Reading an antibody interface with ThiS

The target is the thiamine biosynthesis protein ThiS from Bifidobacteriaceae: MQIVVNGEIVEAQDGLTVAQLIAQRYGSDAGLGIAVAIGDDVLSRAQWESAVICDGNQIEILSAVQGG

The starting binder is an antibody Fv: VH: QVQLVQSGGEVKKPGASVKVSCKASGYTFTSYGISWVRQAPGQGLEWMGWIIPKSGKTNYEQKFQGRVTMTTDTSTGTAYMELRSLTSDDTAVYYCARIQYYLGNMVLGGGMDVWGQGTTVTVSS VL: DIQLTQSPDSLAVSLGERATINCKSSQSLYDEYFDVYALAWYQQKPGQPPKLLIYWADKRESGVPDRFSGSGSGTDFTLTISSLQAEDVAVYYCQQSVGSPFTFGGGTKVDIK

The two are predicted to dock like this:
């Protein structure tokens, strides 16, 4: 299926969850300070494992970056 | 270097208004929020509200709702806080501070990491 | 509103000894979207603005000495100065950003004994 992640078109396997997408992109420990939205809906961390990504979904991966 | 520089101290009479400026430099102004915090003499810190420069969206603490207006000028990278109907209880040092946000809402992921030097406002008859 | 209660109000510690400051919130400071505890610690010296020390309960801000550490979860949080230095004499504030309005603790004054 085709999805959009932070404005970039990405090929993804059918049945991919948000938890799997984040693990593929950032590794198993990369979730701290990251939030995910599908369209206008921001997901709680508890929703990541059950949120199945569908063809054409617009996904925003948000980083709460603390910087000097 | 990231920096917030505030306007100078002011002496006001009860019933007047004050407008404090906060000039940002060294970073992309529209990528962060601006929070305003005050501190009365010998007292702790009191959050007043925030503004998102990119959208103009604001969130005010309830006790200031109707008396405070927060604005920005993105062309100069400057934030403003105006407090109206001043009383002696408004005598304080007023700080601007940079803050992280997402999706047009203020979610504090990392605290207020850069602060202005403070602006002393004295309200006396 | 989320209340933050700091203890103690003041603390005197010998140079080189450990200082411990507690912050207790009236409700959990867990941010379910970012999976962090949205609690920060600030240091304020007389005549100066506050300075961020710790964010997300346990992350040290860039340029902050490693003698400063934060810990805790849920409603109970701690700032520790492992070996107090003369320049650490200040007032310390905790602050939450899980809910609006943002709120600060009442502050803890740290002095040299």
């Amino acid at each position: 299926m085709q999805i959009v992640v932070n404005g970039e078109i990405v090929e993804a396997q059918d049945g991919l969850t948000v938890a799997q997408l984040i693990a593929q992109r950032y590794g198993s420990d990369a979730g701290l300070g990251i939030a995910v939205a599908i369209g206008d809906d921001v997901l709680s961390r508890a929703q990541w494992e059950s949120a199945v990504i569908c063809d054409g979904n617009q996904i925003e991966i948000l980083s709460a970056v603390q910087g000097g | 270097q990231v920096q917030l520089v505030q306007s100078g101290g002011e002496v006001k009479k009860p019933g007047a208004s004050v407008k404090v400026s906060c000039k940002a430099s060294g970073y992309t102004f529209t990528s962060y929020g601006i929070s305003w915090v005050r501190q009365a003499p010998g007292q702790g810190l009191e959050w007043m509200g925030w503004i998102i420069p990119k959208s103009g969206k604001t969130n005010y603490e309830q006790k200031f709702q109707g008396r405070v207006t927060m604005t920005t000028d993105t062309s100069t990278g400057t934030a403003y806080m105006e407090l109206r109907s001043l009383t002696s209880d408004d005598t304080a040092v007023y700080y601007c501070a940079r803050i992280q946000y997402y999706l047009g809402n203020m979610v504090l992921g990392g605290g207020m990491d850069v602060w202005g030097q403070g602006t002393t406002v004295t309200v006396s008859s | 509103d989320i209340q933050l209660t700091q203890s103690p109000d003041s603390l005197a510690v010998s140079l080189g000894e450990r200082a411990t400051i507690n912050c207790k919130s009236s409700q959990s400071l867990y941010d379910e979207y970012f999976d962090v505890y949205a609690l920060a610690w600030y240091q304020q010296k007389p005549g100066q603005p506050p300075k961020l020390l710790i964010y997300w309960a346990d992350k040290r801000e860039s340029g902050v000495p490693d003698r400063f550490s934060g810990s805790g979860s849920g409603t109970d949080f701690t700032l520790t100065i492992s070996s107090l230095q003369a320049e650490d004499v200040a007032v310390y504030y905790c602050q939450q950003s899980v809910g609006s309005p943002f709120t600060f603790g009442g502050g803890t004054k740290v002095d040299i004994k």

The site spans strand residues Ile34 to Ala37 and Glu60 to Leu62, loop residues including Gly31 to Gly33, Asp40 and Val42 to Ser44, and helical Arg45 and Ala64. Target residues carry no prefix; H: and L: mark the antibody's heavy and light chains, each numbered sequentially.

All structures and binding effects here are computed, not measured. Each trial modifies the incumbent, the best design so far, beginning with one that has no reliable modelled pose.

Do leucine in place of L:Tyr30 and serine in place of L:Asp35 weaken the interaction? Prediction: yes, they weaken it. These CDR-L1 mutations remove a ring and a charge, but neither design docks convincingly, so contacts cannot say why.

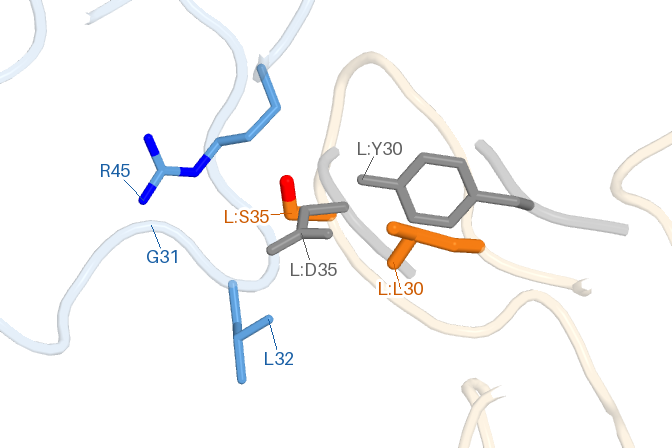
Leucine at L:30 and serine at L:35 with Gly31, Leu32 and Arg45; old side chains are gray, new ones orange and target residues blue. In every panel, a dashed line is a polar contact in that particular model; the description keeps to bonds found in a majority of the models.

Do phenylalanine in place of H:Gln100 and tyrosine in place of L:Glu61 enhance affinity? Prediction: no, it is diminished. The new rings in CDR-H3 and CDR-L2 leave the pose unresolved.

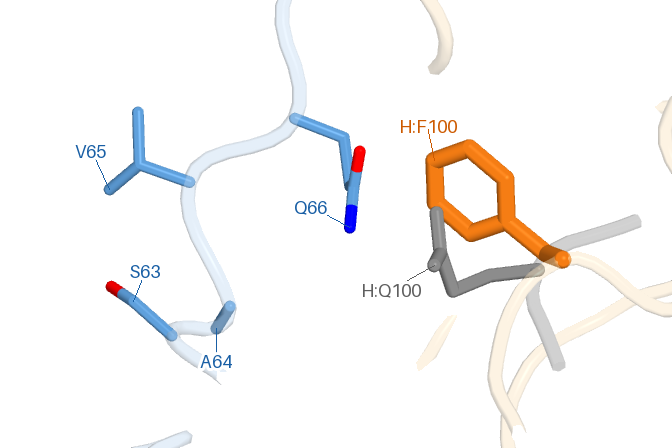
Phenylalanine at H:100 with Ser63 to Gln66.

Do aspartate in place of L:Tyr30 and lysine in place of framework residue L:Tyr55 improve binding? Prediction: no, they are roughly neutral. There is still no dependable interface, and the starting design stays.

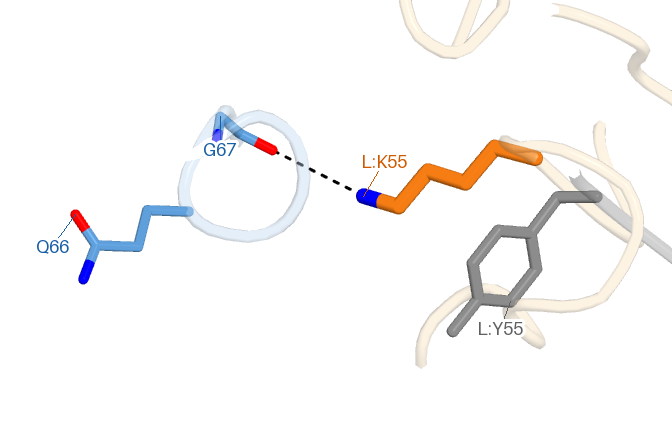
Lysine at L:55 with Gln66 and Gly67.

How would you describe the impact of lysine in place of L:Glu32 and methionine in place of L:Phe34? Prediction: strongly positive, most likely. A credible pose appears. L:Lys32 lies against Ser44 and forms a backbone hydrogen bond with Arg45. L:Met34 forms another with Gly33 and packs against Gly33, Ala35 and Leu62. Reversing a charge may suit this acidic target, though neither mutation is tested alone. Both enter the incumbent.

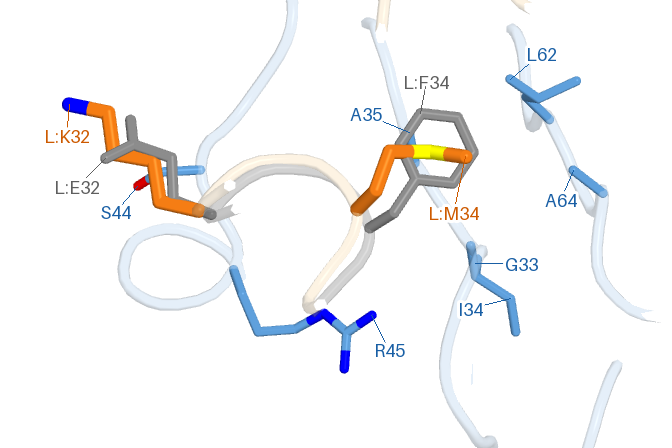
Lysine at L:32 and methionine at L:34 with Gly33, Ala35, Ser44, Arg45 and Leu62.

With methionine in place of H:Tyr101 and phenylalanine in place of L:Met34, is binding stronger or weaker? Prediction: much weaker. The pose dissolves. H:Tyr101 had covered Leu62 and Ala64, perhaps better than a flexible chain can, but either mutation could be responsible.

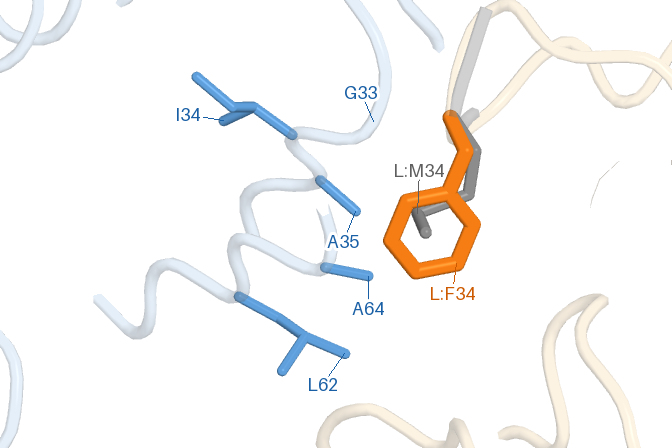
Phenylalanine at L:34 with Gly33, Ile34, Ala35, Leu62 and Ala64.

Are lysine in place of H:Leu103 and proline in place of L:Met34 a gain or a loss? Prediction: seemingly a heavy loss. Docking becomes uncertain. H:Leu103 had rested on Ala35, Val36, Ala37, Val42, Glu60 and Leu62, a largely nonpolar patch where charge is probably costly. Proline lacks an amide hydrogen and may disrupt the backbone pairing with Gly33.

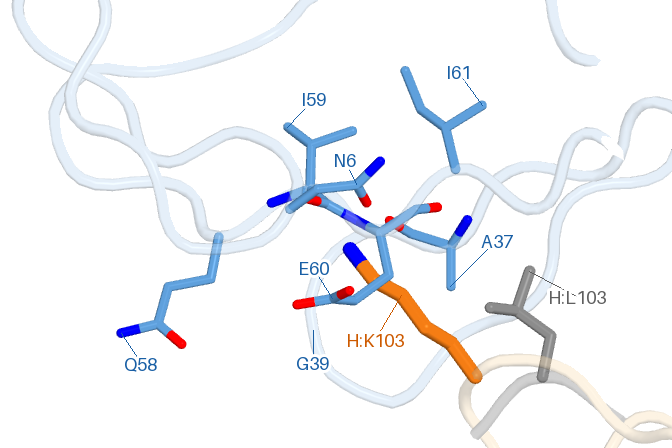
Lysine at H:103, overlaid on the earlier pose, with Ala37, Glu60 and Ile61.

Does phenylalanine in place of H:Tyr101 weaken the interaction? Prediction: no, it tightens. Both rings contact Leu62 and Ala64, so the hydroxyl seems dispensable on this nonpolar surface. H:Phe101 is carried forward.

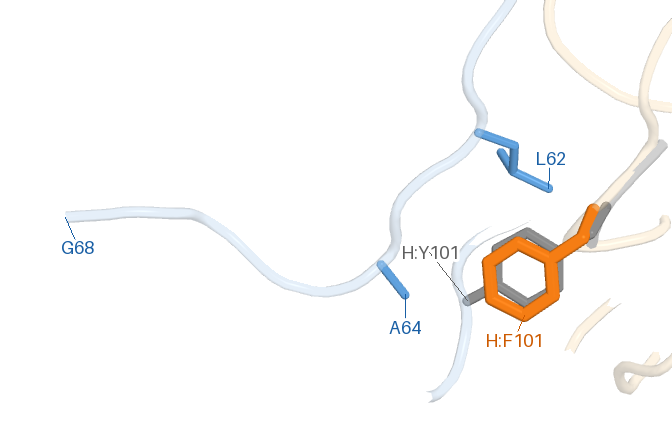
Phenylalanine at H:101 with Leu62, Ala64 and Gly68.

Do aspartate in place of H:Phe101 and threonine in place of H:Tyr102 enhance affinity? Prediction: no, it is greatly diminished. No stable pose remains. H:Tyr102 only grazed Leu62, so the likelier cause is putting a charge where a ring covered Leu62 and Ala64.

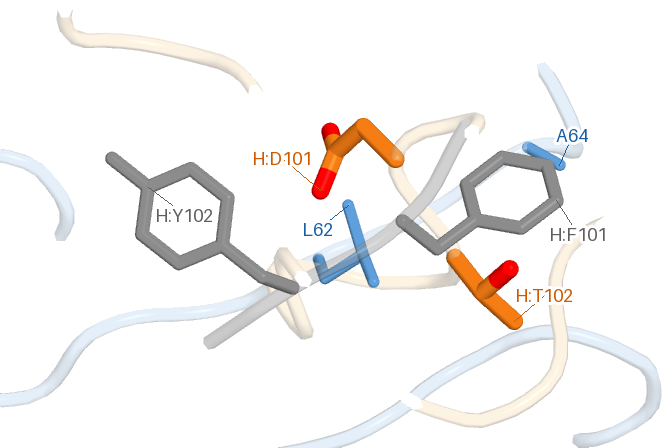
Aspartate at H:101 and threonine at H:102, overlaid on the earlier pose, with Leu62 and Ala64.

Do asparagine in place of H:Ile99, alanine in place of H:Gly104 and phenylalanine in place of L:Met34 improve binding? Prediction: yes. H:99 makes no lasting contact either way, while the new methyl at H:104 reaches Asp40. L:Phe34 keeps the hydrogen bonds to Gly33 and Arg45 and extends its packing to Ile34 and Ala35. All three are kept, with credit unassigned. Phenylalanine evidently can fit here, which casts suspicion on methionine at H:101 in the earlier pairing.

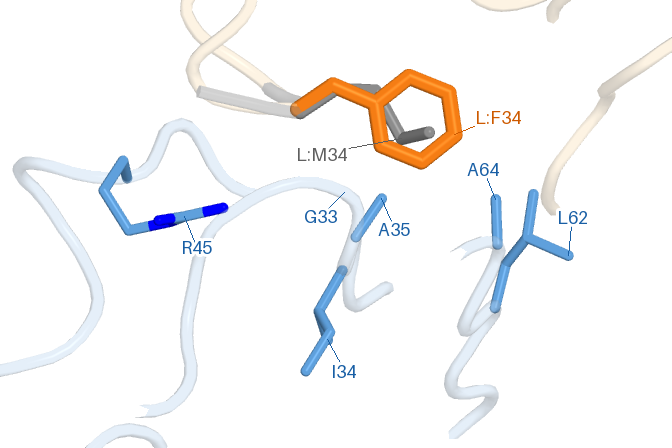
Phenylalanine at L:34 with Gly33, Ile34, Ala35, Arg45 and Leu62.

What is the impact of arginine in place of H:Tyr102, phenylalanine in place of H:Leu103 and histidine in place of L:Tyr33? Prediction: strongly negative, most likely. The antibody no longer settles on the target. Phenylalanine may crowd leucine's seat on the strands, and histidine may poorly replace tyrosine against Val42, Leu43 and Ser44. Arginine's share is unknown.

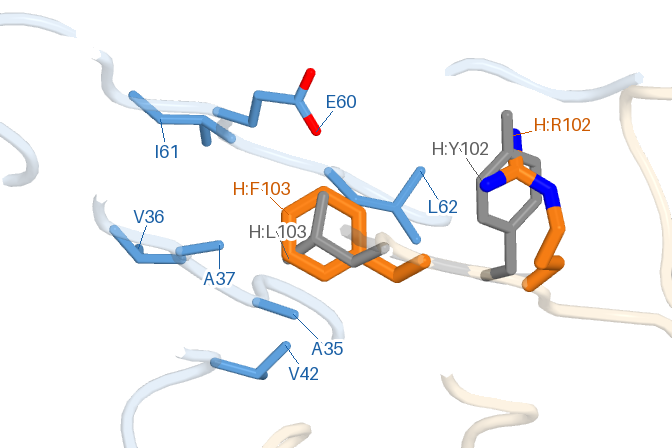
Arginine at H:102 and phenylalanine at H:103 with Ala35 to Ala37, Val42 and Glu60 to Leu62.

With tyrosine in place of H:Phe101 and asparagine in place of L:Asp35, is binding stronger or weaker? Prediction: stronger. L:35 gives up a salt bridge with Arg45 to touch Gly31 and hydrogen-bond to its backbone, which an amide can do as a donor. H:101 keeps its partners, while H:Leu103 loses Val42. Since phenylalanine earlier beat tyrosine, asparagine is the likelier contributor. Both join the incumbent.

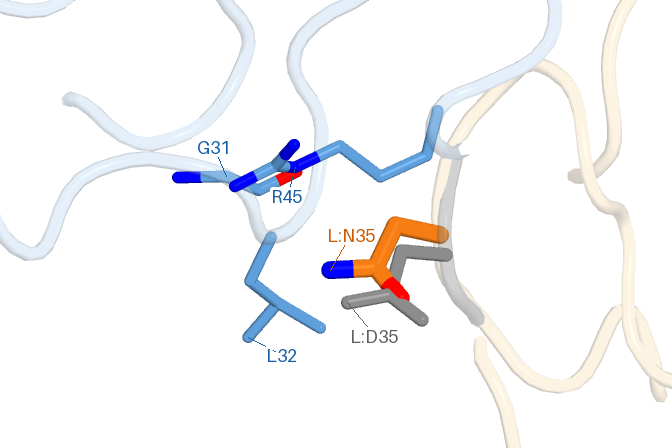
Asparagine at L:35 with Gly31, Leu32 and Arg45.

Is tryptophan in place of L:Phe34 a gain or a loss? Prediction: seemingly a loss. The larger ring adds Ala64, and H:Leu103 regains Val42, but the backbone hydrogen bond with Gly33 disappears. Extra packing apparently does not repay that.

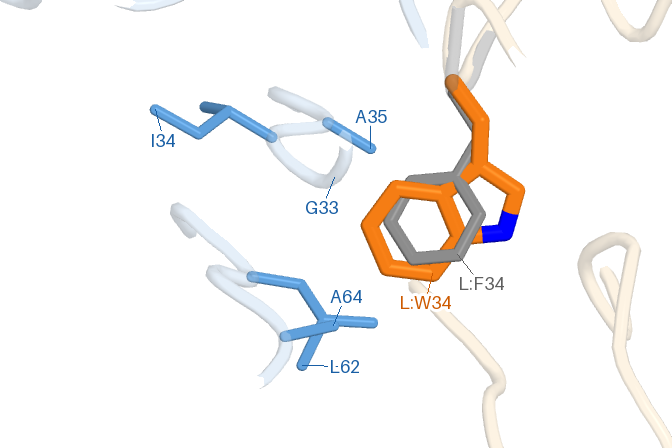
Tryptophan at L:34 with Gly33, Ile34, Ala35, Leu62 and Ala64.

Do valine in place of H:Leu103, glycine in place of L:Tyr33 and tyrosine in place of L:Phe34 weaken the interaction? Prediction: yes, severely. The pose is lost. Valine shortens the reach to the strands, glycine removes the ring beside Val42 to Ser44, and tyrosine brings a hydroxyl to a nonpolar patch. Any could be to blame.

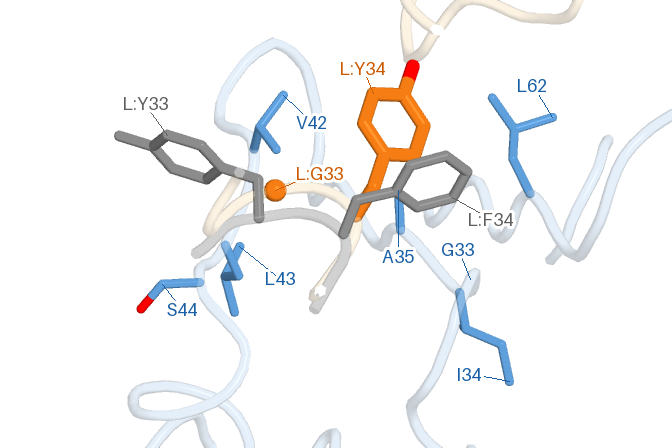
Glycine at L:33 and tyrosine at L:34 with Gly33 to Ala35, Val42 to Ser44 and Leu62.

Do valine in place of H:Ala104 and glutamine in place of L:Asn35 enhance affinity? Prediction: yes, it is enhanced. Valine adds Ala37 and Glu60 to the Asp40 contact. The longer glutamine drops the hydrogen bond but spans Gly31 and Arg45. Elsewhere, H:Asn105 bonds to the Asp40 backbone, H:Leu108 meets Ala35 and L:Trp56 meets Leu32, suggesting a snugger fit overall. Both mutations are kept.

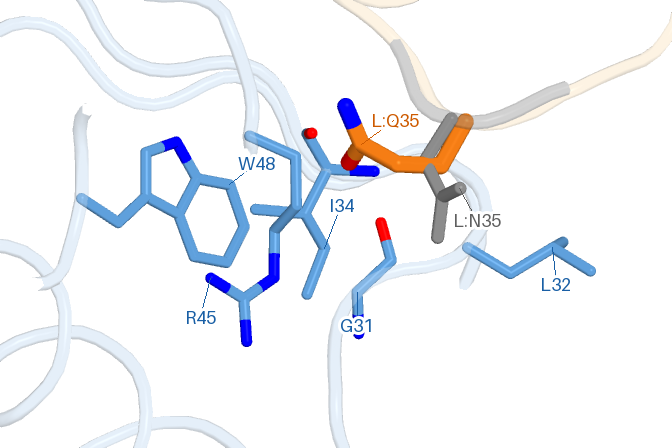
Glutamine at L:35 with Gly31, Leu32, Arg45 and Trp48.

Do asparagine in place of H:Tyr101, isoleucine in place of H:Tyr102 and glutamine in place of H:Leu108 improve binding? Prediction: no, they make it far worse. The docking becomes unreliable. Polar amides replace the groups covering Leu62, Ala64 and Ala35, plausibly costing hydrophobic contact.

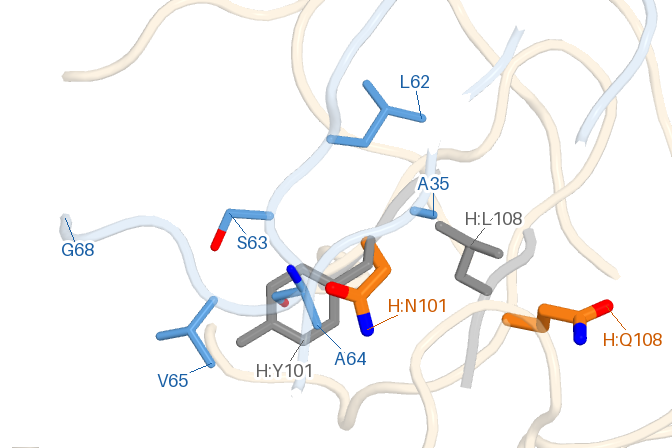
Asparagine at H:101 and glutamine at H:108 with Ala35, Leu62 and Ala64.

How would you describe the impact of histidine in place of H:Gln100 and isoleucine in place of L:Gln35? Prediction: strongly negative, most likely. H:100 has no persistent contact before or after. Isoleucine keeps Gly31 and Arg45 and adds Leu32, while H:Leu103 regains Val42 and H:Leu108 loses Ala35. These modest shifts do not explain so large a drop.

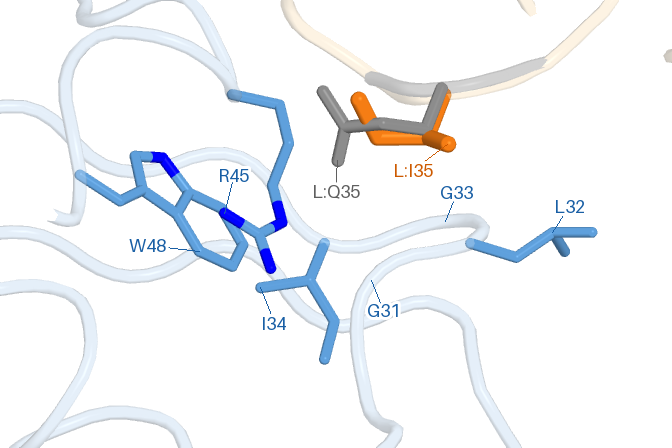
Isoleucine at L:35 with Gly31, Leu32, Arg45 and Trp48.

With phenylalanine in place of H:Tyr32, serine in place of H:Val104 and glutamine in place of L:Tyr33, is binding stronger or weaker? Prediction: much weaker. No trustworthy pose survives. H:Tyr32, in CDR-H1, had no regular target contact, so suspicion falls on losing valine's packing around Ala37 or the ring beside Val42 to Ser44.

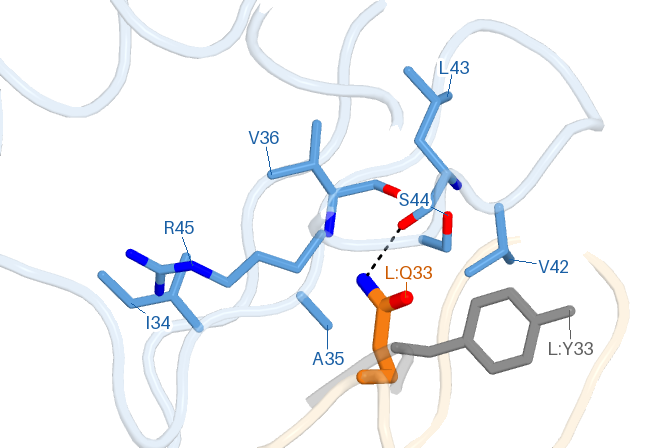
Glutamine at L:33 with Val42 to Arg45.

The best design combines H:Asn99, H:Val104, L:Lys32 and L:Gln35, and is predicted to bind far better than the start, in a well-defined pose: VH: QVQLVQSGGEVKKPGASVKVSCKASGYTFTSYGISWVRQAPGQGLEWMGWIIPKSGKTNYEQKFQGRVTMTTDTSTGTAYMELRSLTSDDTAVYYCARNQYYLVNMVLGGGMDVWGQGTTVTVSS VL: DIQLTQSPDSLAVSLGERATINCKSSQSLYDKYFQVYALAWYQQKPGQPPKLLIYWADKRESGVPDRFSGSGSGTDFTLTISSLQAEDVAVYYCQQSVGSPFTFGGGTKVDIK

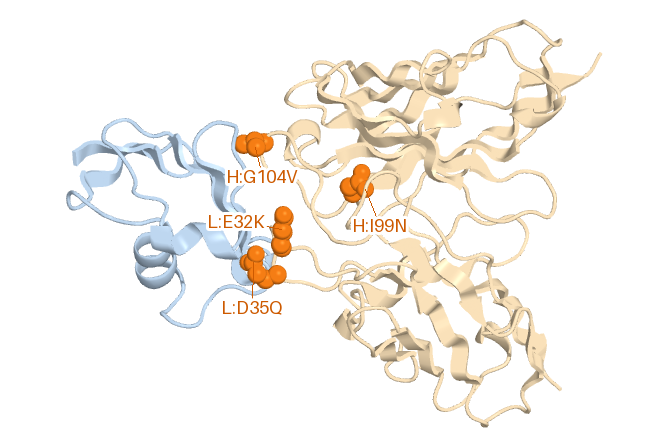
The final complex, target pale blue and binder pale orange, with side chains that differ from the start as orange spheres.

What does ThiS want? The predictions favor nonpolar cover for its strands from CDR-H3: an aromatic ring at H:101 over Leu62 and Ala64, leucine at H:103 across Ala35 to Ala37, valine at H:104 beside Ala37, Asp40 and Glu60, and leucine at H:108 on Ala35. H:Asn105 adds a hydrogen bond to the Asp40 backbone.

In CDR-L1 they favor lysine at L:32 by Ser44 and Arg45, tyrosine at L:33 along Val42 to Ser44, phenylalanine or methionine at L:34 with its backbone paired to Gly33, and a neutral amide at L:35 by Gly31. L:Trp56 supports this edge at Leu32, Gly33 and Ala64.

They disfavor tryptophan at L:34. Less certainly, since these mutations came in groups, they argue against charged or polar replacements for the nonpolar CDR-H3 contacts, resizing H:Leu103, replacing L:Tyr33, and proline at L:34.